The binder covers a mixed surface on a putative pre-16S rRNA nuclease from Rhizobium leguminosarum bv. trifolii. On one side, arginine-rich loops and a short strand surround an exposed phenylalanine. On the other, helices offer a patch of leucines and a second phenylalanine, bordered by charged residues. The binder, a 74-residue miniprotein, spans both with two helices and the loop between them.

Target: MTVLTIEEMAETLAPRQAIAGLDLGTKTIGLSMSDLGRRFATPRPVIRRVKFTIDAQALMDFATAEKVAGFVIGLPMNMDGSAGPRVQATRAFVRNMEQKTALPFVYWDERLSTVAAERTLLEMDVSRAKRAERIDSAAASFILQGALDRLSLLARSDGDEFS

Starting binder: SHLTAAEKERKEELRAELEYLERVRKESSAHLAQLLKEKAAGDPSVSKVEIRFVIKKLARIKETYAEVLAKLNQ

Folding the sequences together gives this model.
């Protein structure tokens, strides 16, 4: 399926559908999950990366089990607007995933919220992480929460989903 | 009762949402307590940023609960 903007995703989501957050790393995919009201992000166990076909299947198994209606994936732009290797890897992963699923993806530019600052502070706090998976899942939650906050604002301007 | 069938259904959904919010609050409180315990034990993988995120989540749950409760009482 196609990459959507957050506004387009808001228009496609039905009431009581949940979405997942992704933080793409070289060794893991950080995962998070929204509630059905799309208000709170909660970390989930990471996917340990092997190769794309195995990683994609693990992600689709997760999406089926959690009834994921769409994905928000972090786009870690540098603060000056330049794209580093992580951005390029993220775009490639999403392009490959479009061959595996009809579920929509939204890139979340980490500069649009506090995610970039939170990631920097997290990396400073855990300079020798013994639990890299906790770090990756925490980052996935930061990404998803930023998008959920935006969705909540859009819902208020378009009417109340829970009125 | 003077409520329509749709109004009764909506109130039941709001009550279910309050129950859900209480479950999420309990889960998040337990998560925070575990993080604080691990930090006090000197676990270097516990981040102040993650603790702050869970504290903010609890604040959001409280705010959402009040909003849902206000709707239920209309």
């Amino acid at each position: 399926m196609t990459v959507l903007t957050i506004e387009e995703m808001a228009e496609t989501l039905a009431p009581r559908q949940a979405i997942a957050g992704l933080d793409l790393g070289t060794k893991t995919i950080g995962l998070s999950m929204s509630d059905l009201g799309r208000r709170f992000a909660t970390p989930r166990p990471v996917i340990r990366r092997v190769k794309f076909t195995i990683d994609a299947q693990a992600l689709m198994d997760f999406a089926t089990a959690e009834k994921v209606a769409g994905f928000v994936i972090g786009l870690p732009m540098n603060m000056d607007g330049s794209a580093g290797p992580r951005v390029q890897a993220t775009r490639a992963f999403v392009r490959n995933m479009e061959q595996k699923t009809a579920l929509p993806f939204v890139y979340w530019d980490e500069r649009l919220s506090t995610v970039a600052a939170e990631r920097t502070l997290l990396e400073m706090d855990v300079s020798r992480a013994k639990r890299a998976e906790r770090i990756d899942s925490a980052a996935a939650s930061f990404i998803l929460q930023g998008a959920l906050d935006r969705l909540s604002l859009l819902a208020r301007s378009d009417g109340d989903e829970f009125s | 009762s003077h409520l329509t069938a749709a109004e009764k259904e909506r109130k039941e959904e709001l009550r279910a949402e309050l129950e859900y919010l209480e479950r999420v609050r309990k889960e998040s409180s337990a998560h925070l307590a575990q993080l604080l315990k691990e930090k006090a034990a000197g676990d270097p993988s516990v981040s102040k940023v993650e603790i702050r995120f869970v504290i903010k989540k609890l604040a959001r749950i409280k705010e959402t609960y009040a909003e849902v409760l206000a709707k239920l009482n209309q």

Every structure and binding outcome here is a prediction, and nothing has been measured. All edits are to the binder, and each mutant is compared with its parent, the best design up to that point.

## Mutant 1: V46E and R52Y

With V46E in the loop and R52Y in the second helix, predicted affinity falls. Val46 only grazes the target's Arg134 in the parent, as Arg52 does its Leu121. The mutant cannot be placed reliably on the target, and these light contacts don't explain why.

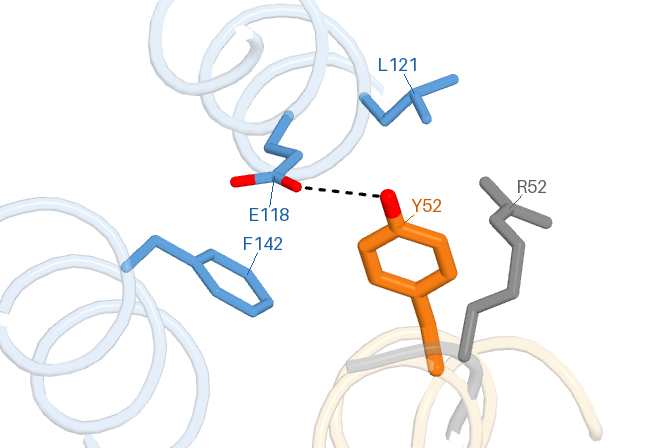
R52Y near the target's Glu118, Leu121 and Phe142, with the old side chain gray, the new one orange and target residues blue. Throughout, dashed lines are the polar contacts of just the one model drawn; the text goes by what most predictions agree on, which may be fewer bonds.

## Mutant 2: R60H

R60H, in the second helix, lowers predicted affinity. Arg60 lies against the target's Phe40 and Gln145 and forms a salt bridge with its Asp149. Histidine is shorter and mostly neutral, so it probably cannot do both jobs, and the binding mode becomes uncertain.

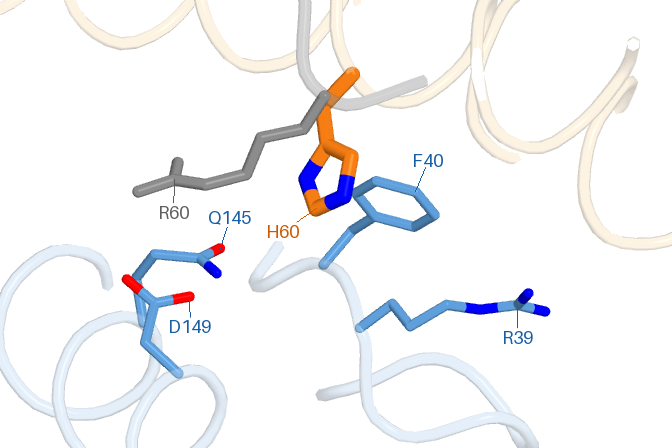
R60H with the target's Arg39, Phe40, Gln145 and Asp149.

## Mutant 3: E38R

Predicted affinity falls with E38R, in the first helix. Glu38 pairs with the target's Arg134, so reversing its charge likely turns attraction into repulsion. No dependable pose emerges.

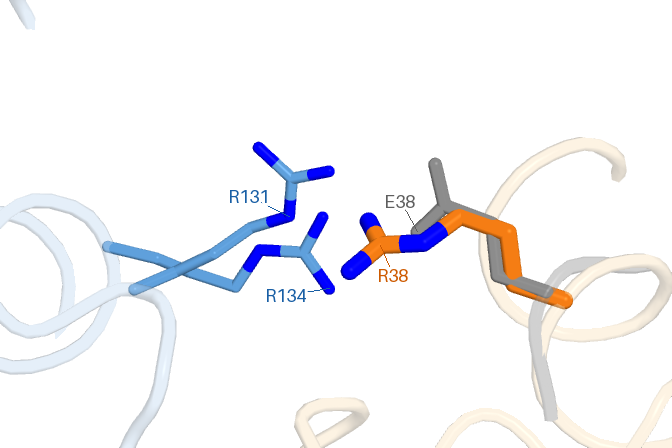
E38R, laid onto the parent's pose, with the target's Arg131 and Arg134.

## Mutant 4: T64V

T64V, in the second helix, raises predicted affinity sharply. Thr64 only brushes the target's Arg39 and Phe40, whereas Val64 nestles against both. Swapping a hydroxyl for a methyl keeps the shape while plausibly suiting the aromatic ring and the arginine's hydrocarbon stem. The binder's Glu63 also gains a salt bridge to Arg39, and its Val49 reaches the target's Thr114. This mutant becomes the parent.

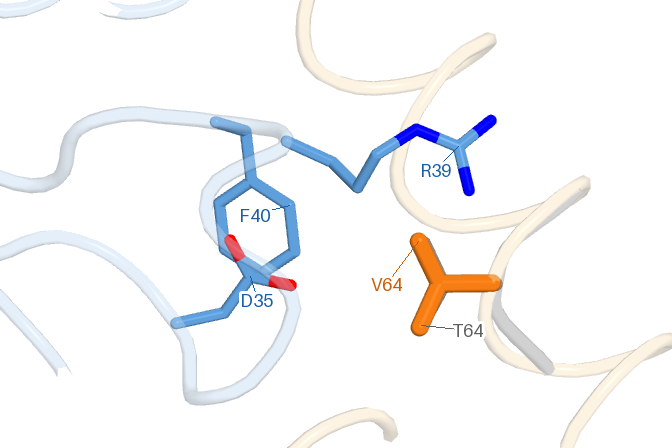
T64V, with the old binder laid onto the new pose, beside the target's Asp35, Arg39 and Phe40.

## Mutant 5: E67R

With E67R, one turn further along, predicted affinity falls steeply. Glu67 forms a salt bridge with the target's Arg39. In this pose, Arg67 puts a positive charge beside that same arginine, which probably accounts for the drop.

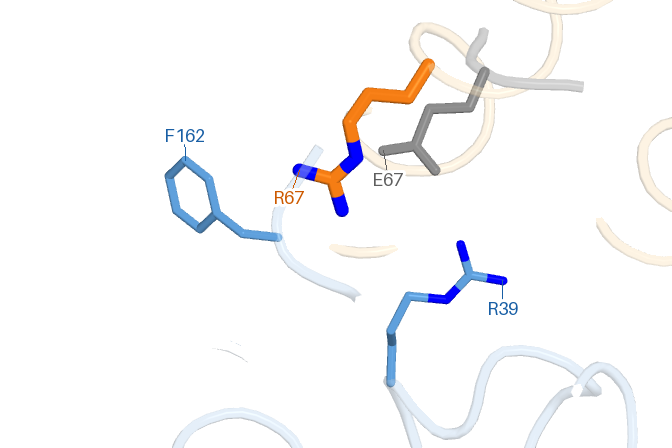
E67R with the target's Arg39 and Phe162.

## Mutant 6: E13D and L21F

Combining E13D and L21F in the first helix brings a large fall in predicted affinity. Asp13 loses Glu13's faint contact with the target's Arg16. Leu21 rests on the target's Phe40, and the bulkier Phe21 touches Arg39 too. The binder shifts, however, and its Lys57 and Arg60 lose packing against the target's Thr42 and Gln145, respectively. The ring may be displacing the second helix, though neither edit is tested alone.

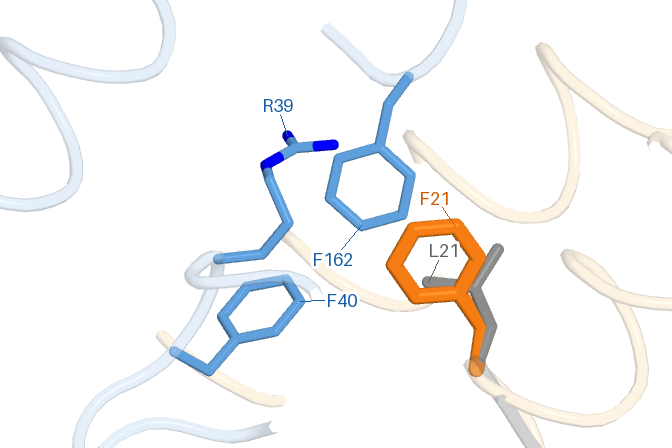
L21F, with the old binder laid onto the new pose, beside the target's Arg39, Phe40 and Phe162.

## Mutant 7: L21I and V24W

Predicted affinity falls when L21I and V24W are made together in the first helix. Val24 skims the target's Phe40 and Thr42, while Trp24 spreads over both and over Met33, Ser34 and Asp35. Ile21, though, loses leucine's hold on Phe40. The broader contact at 24 may not make up for that loss, or may itself be a poor fit.

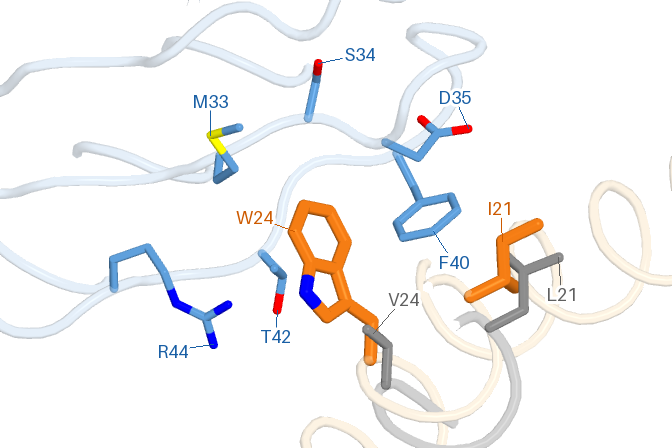
V24W and L21I with the target's Met33, Ser34, Asp35, Phe40, Thr42 and Arg44.

## Mutant 8: V49T and R60H

V49T and R60H, both in the second helix, send predicted affinity far down. Val49 sits against the target's Thr114, Glu118 and Phe142, and threonine brings a hydroxyl to that partly greasy spot. The pose becomes unreliable. R60H is already unfavorable alone, so threonine's share is unclear.

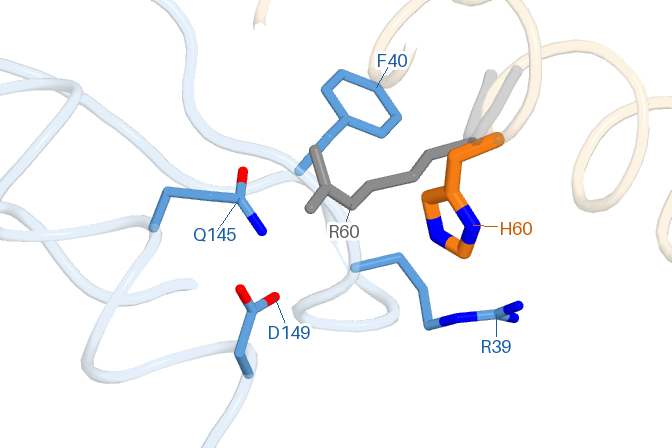
R60H, laid onto the parent's pose, with the target's Arg39, Phe40, Gln145 and Asp149.

## Mutant 9: V46E and V64L

With V46E and V64L, predicted affinity falls a long way. Val46 lightly touches the target's Arg131 and Arg134, and Val64 fits against its Arg39 and Phe40. No clear pose remains. Leucine might crowd that fit, but V46E also appears in the first mutant, so either edit could be responsible.

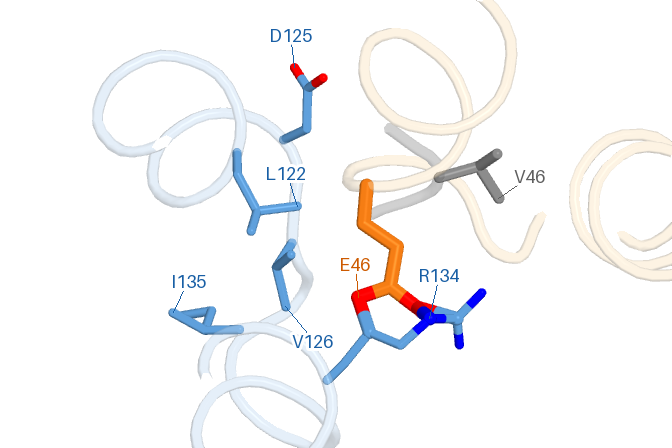
V46E with the target's Leu122, Asp125, Val126, Arg134 and Ile135.

## Mutant 10: E67D

E67D leaves predicted affinity essentially unchanged. The shorter aspartate keeps the salt bridge to the target's Arg39, suggesting that charge matters more than length for this pairing. The parent keeps Glu67.

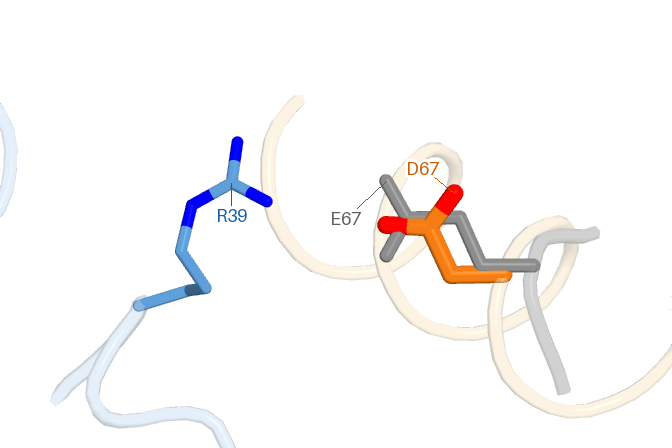
E67D with the target's Arg39.

## Mutant 11: A33P and E63K

Predicted affinity falls with A33P and E63K. Position 33 makes no lasting target contact before or after, but proline can disrupt the first helix. Lys63 replaces a salt bridge to the target's Arg39 with a like-charge encounter, and the binder's Lys57 loses its hydrogen bond to the target's Thr42. Both edits could plausibly contribute.

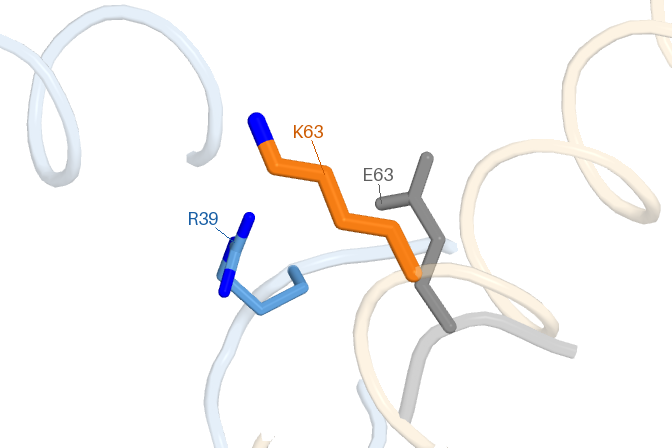
E63K with the target's Arg39.

## Mutant 12: V49Y and K71A

V49Y and K71A, at opposite ends of the second helix, raise predicted affinity. Tyr49 keeps valine's contacts with the target's Thr114 and Glu118 and trades Phe142 for Leu121. Position 71 stays clear of the target as either residue. Tyrosine's broad ring may suit this patch, and alanine favors helices, but their effects can't be separated. Both edits pass into the new parent.

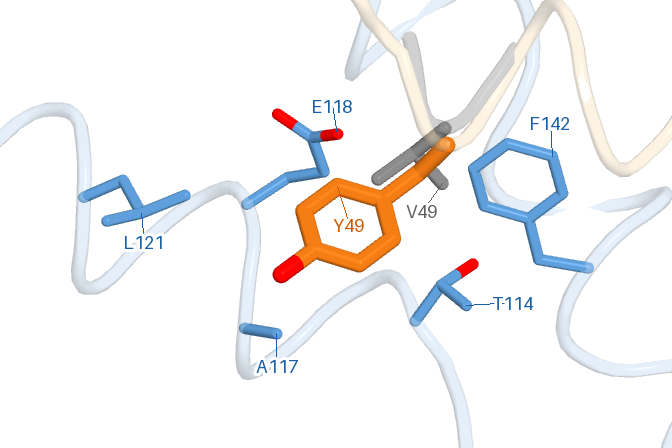
V49Y with the target's Thr114, Ala117, Glu118, Leu121 and Phe142.

## Mutant 13: E17L and I61E

With E17L and I61E, one in each helix, predicted affinity falls heavily. Glu17 pairs with the target's Arg16 and leans on its Leu36, while Ile61 lies against its Phe40. The edits remove a charge that has a partner and add one at a hydrophobic contact. Either could explain why the binder no longer docks convincingly.

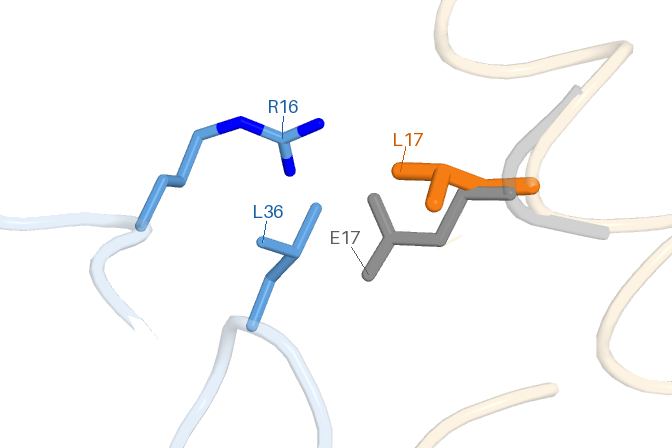
E17L, laid onto the parent's pose, with the target's Arg16 and Leu36.

## Mutant 14: E17Q

E17Q alone produces a steep fall in predicted affinity. Glutamine has nearly glutamate's shape but cannot form the salt bridge to the target's Arg16. The pose becomes uncertain, which points to the negative charge as the important feature.

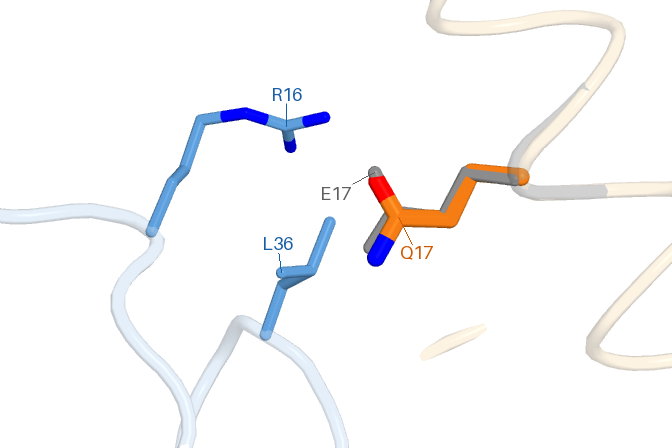
E17Q, laid onto the parent's pose, with the target's Arg16 and Leu36.

## Mutant 15: E50Q

Predicted affinity falls sharply with E50Q, in the second helix, and no trustworthy pose remains. Glu50 makes only glancing contact with the target's Arg134, Ala138 and Phe142, too little to explain the result. Longer-range attraction to Arg134 is one possibility.

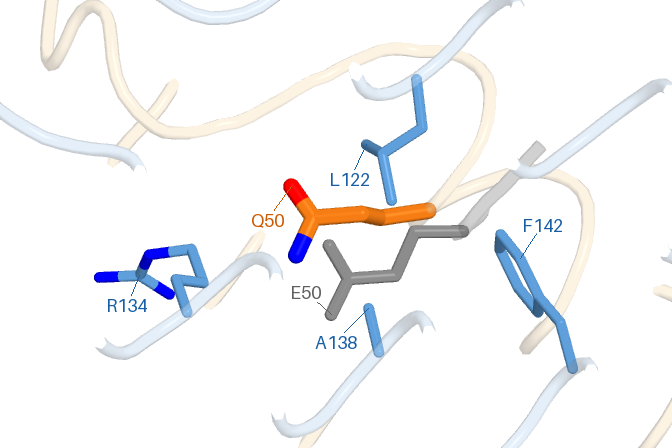
E50Q with the target's Leu122, Arg134, Ala138 and Phe142.

## Mutant 16: Y20D and E67R

With Y20D and E67R, one in each helix, predicted affinity rises. Tyr20 only skims the target's Phe40, Thr42 and Arg44, whereas Asp20 forms a salt bridge with its Arg16 and rests on its Leu36. The binder shifts, and its Glu17 switches from Arg16 to Arg39. Arg67 gives up glutamate's bridge to Arg39 and brushes the target's Phe162 and Ser163.

E67R alone is strongly unfavorable in an earlier parent, so Asp20 probably makes the difference by supporting a pose in which both target arginines have acidic partners. Y20D is never tested alone, however. Both edits carry forward.

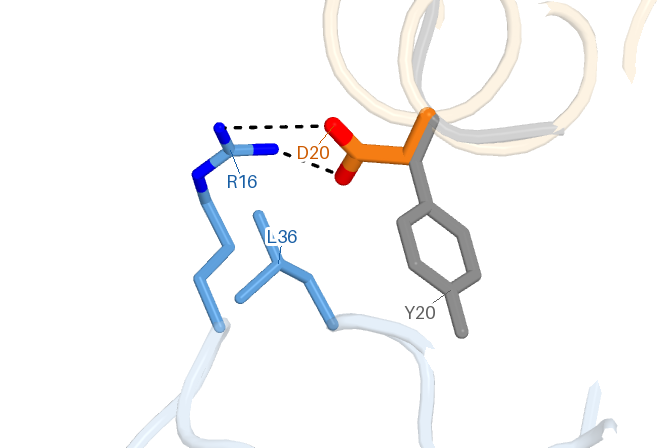
Y20D, with the old binder laid onto the new pose, beside the target's Arg16 and Leu36.

## Mutant 17: K57H and R67N

K57H and R67N, in the second helix, lower predicted affinity. Lys57 lies along the target's Phe40 and hydrogen-bonds to its Thr42 and the backbone of its Ala41. His57 keeps Phe40 and Ala41 but swaps Thr42 for Gln145, while Asn67 drifts out of contact. The binder's Asp20 also loses the target's Arg16 and ends up near its Asp35. That unfavorable pairing may contribute, but it can't be pinned on either edit.

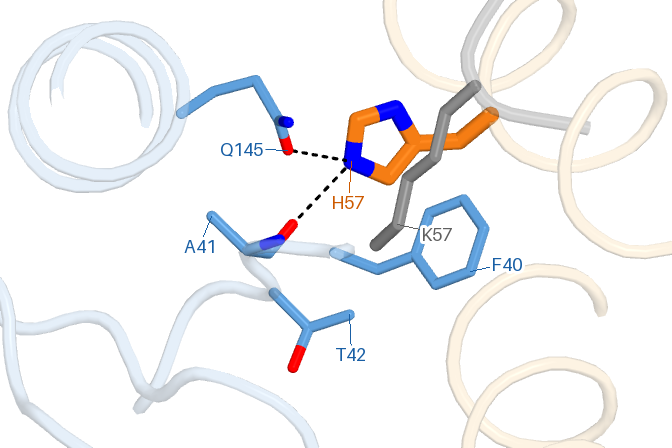
K57H with the target's Phe40, Ala41, Thr42 and Gln145.

## Mutant 18: E17L and V46S

E17L and V46S together bring a large fall in predicted affinity. Glu17 now pairs with the target's Arg39, while Val46 only grazes its Arg134. The mutant has no well-defined pose. Given E17Q, losing the charge is the likelier cause, though serine could add to it.

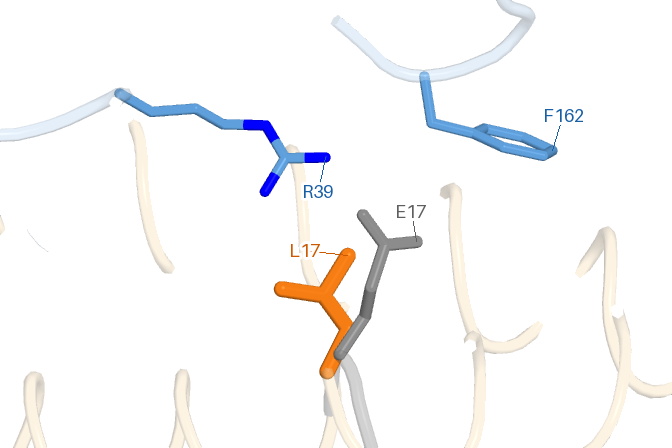
E17L, laid onto the parent's pose, with the target's Arg39 and Phe162.

## Mutant 19: A16E and Y49V

With A16E and Y49V, predicted affinity holds about level. The binder's Glu16 sits more closely against the target's Arg16 than alanine does, without forming a salt bridge. Val49 keeps tyrosine's contacts with the target's Leu121 and Leu122 and exchanges Asp125 for Phe142. Either residue seems workable at 49, unless the two edits offset each other. Neither is kept.

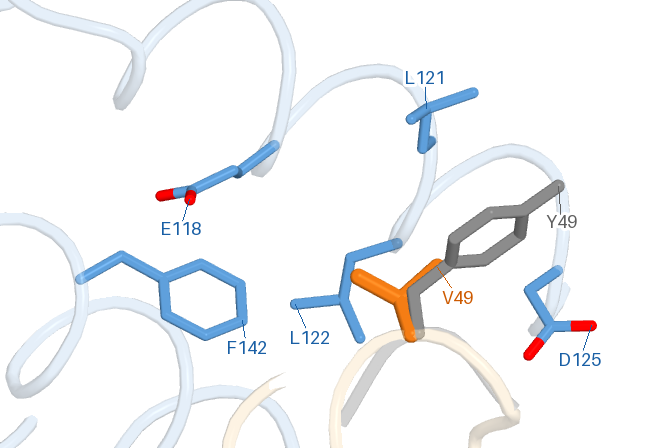
Y49V with the target's Glu118, Leu121, Leu122, Asp125 and Phe142.

## What this target wants

The best design is mutant 16, which carries Y20D, V49Y, T64V, E67R and K71A. Its predicted affinity is far above the starting binder's, and its interface is modelled with confidence.

Final binder: SHLTAAEKERKEELRAELEDLERVRKESSAHLAQLLKEKAAGDPSVSKYEIRFVIKKLARIKEVYARVLAALNQ

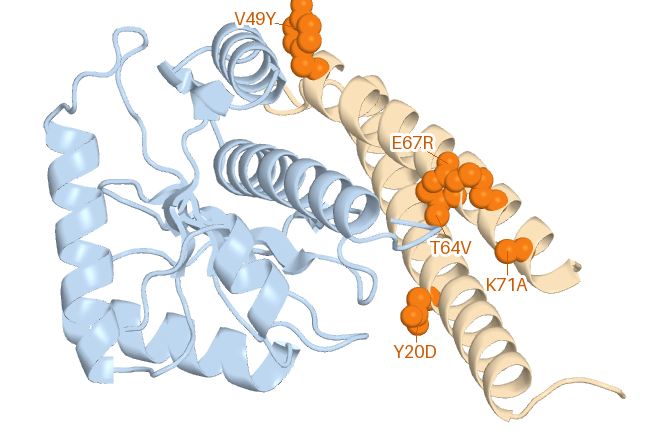
The final complex, with the target pale blue, the binder pale orange and side chains that differ from the start as orange spheres.

The predictions favor acidic partners for the target's arginines. In the final pose, the binder's Glu17 pairs with Arg39, Asp20 with Arg16, and Glu38 and Asp43 with Arg134. Glu50 also lies against Arg134 and appears to need its charge.

They also favor close hydrophobic packing around the target's Arg39 and Phe40, supplied by the binder's Val24, Ile61 and Val64, with valine clearly preferred to threonine at 64. The long, basic side chains of Lys57 and Arg60 lie along Phe40 too, and Lys57 adds hydrogen bonds to the neighboring strand. On the helical side, tyrosine or valine at binder position 49 covers the target's Leu121 and Leu122, while Phe53 meets its Phe142.

The predictions argue against neutralizing Glu17 or Glu50, replacing Arg60 with histidine, and putting a positive charge directly beside the target's Arg39 or Arg134. Extra bulk near Phe40 brings no predicted gain in the combinations tried. Charge preferences can depend on the pose, as position 67 shows, so each is best judged by the neighbor it actually faces.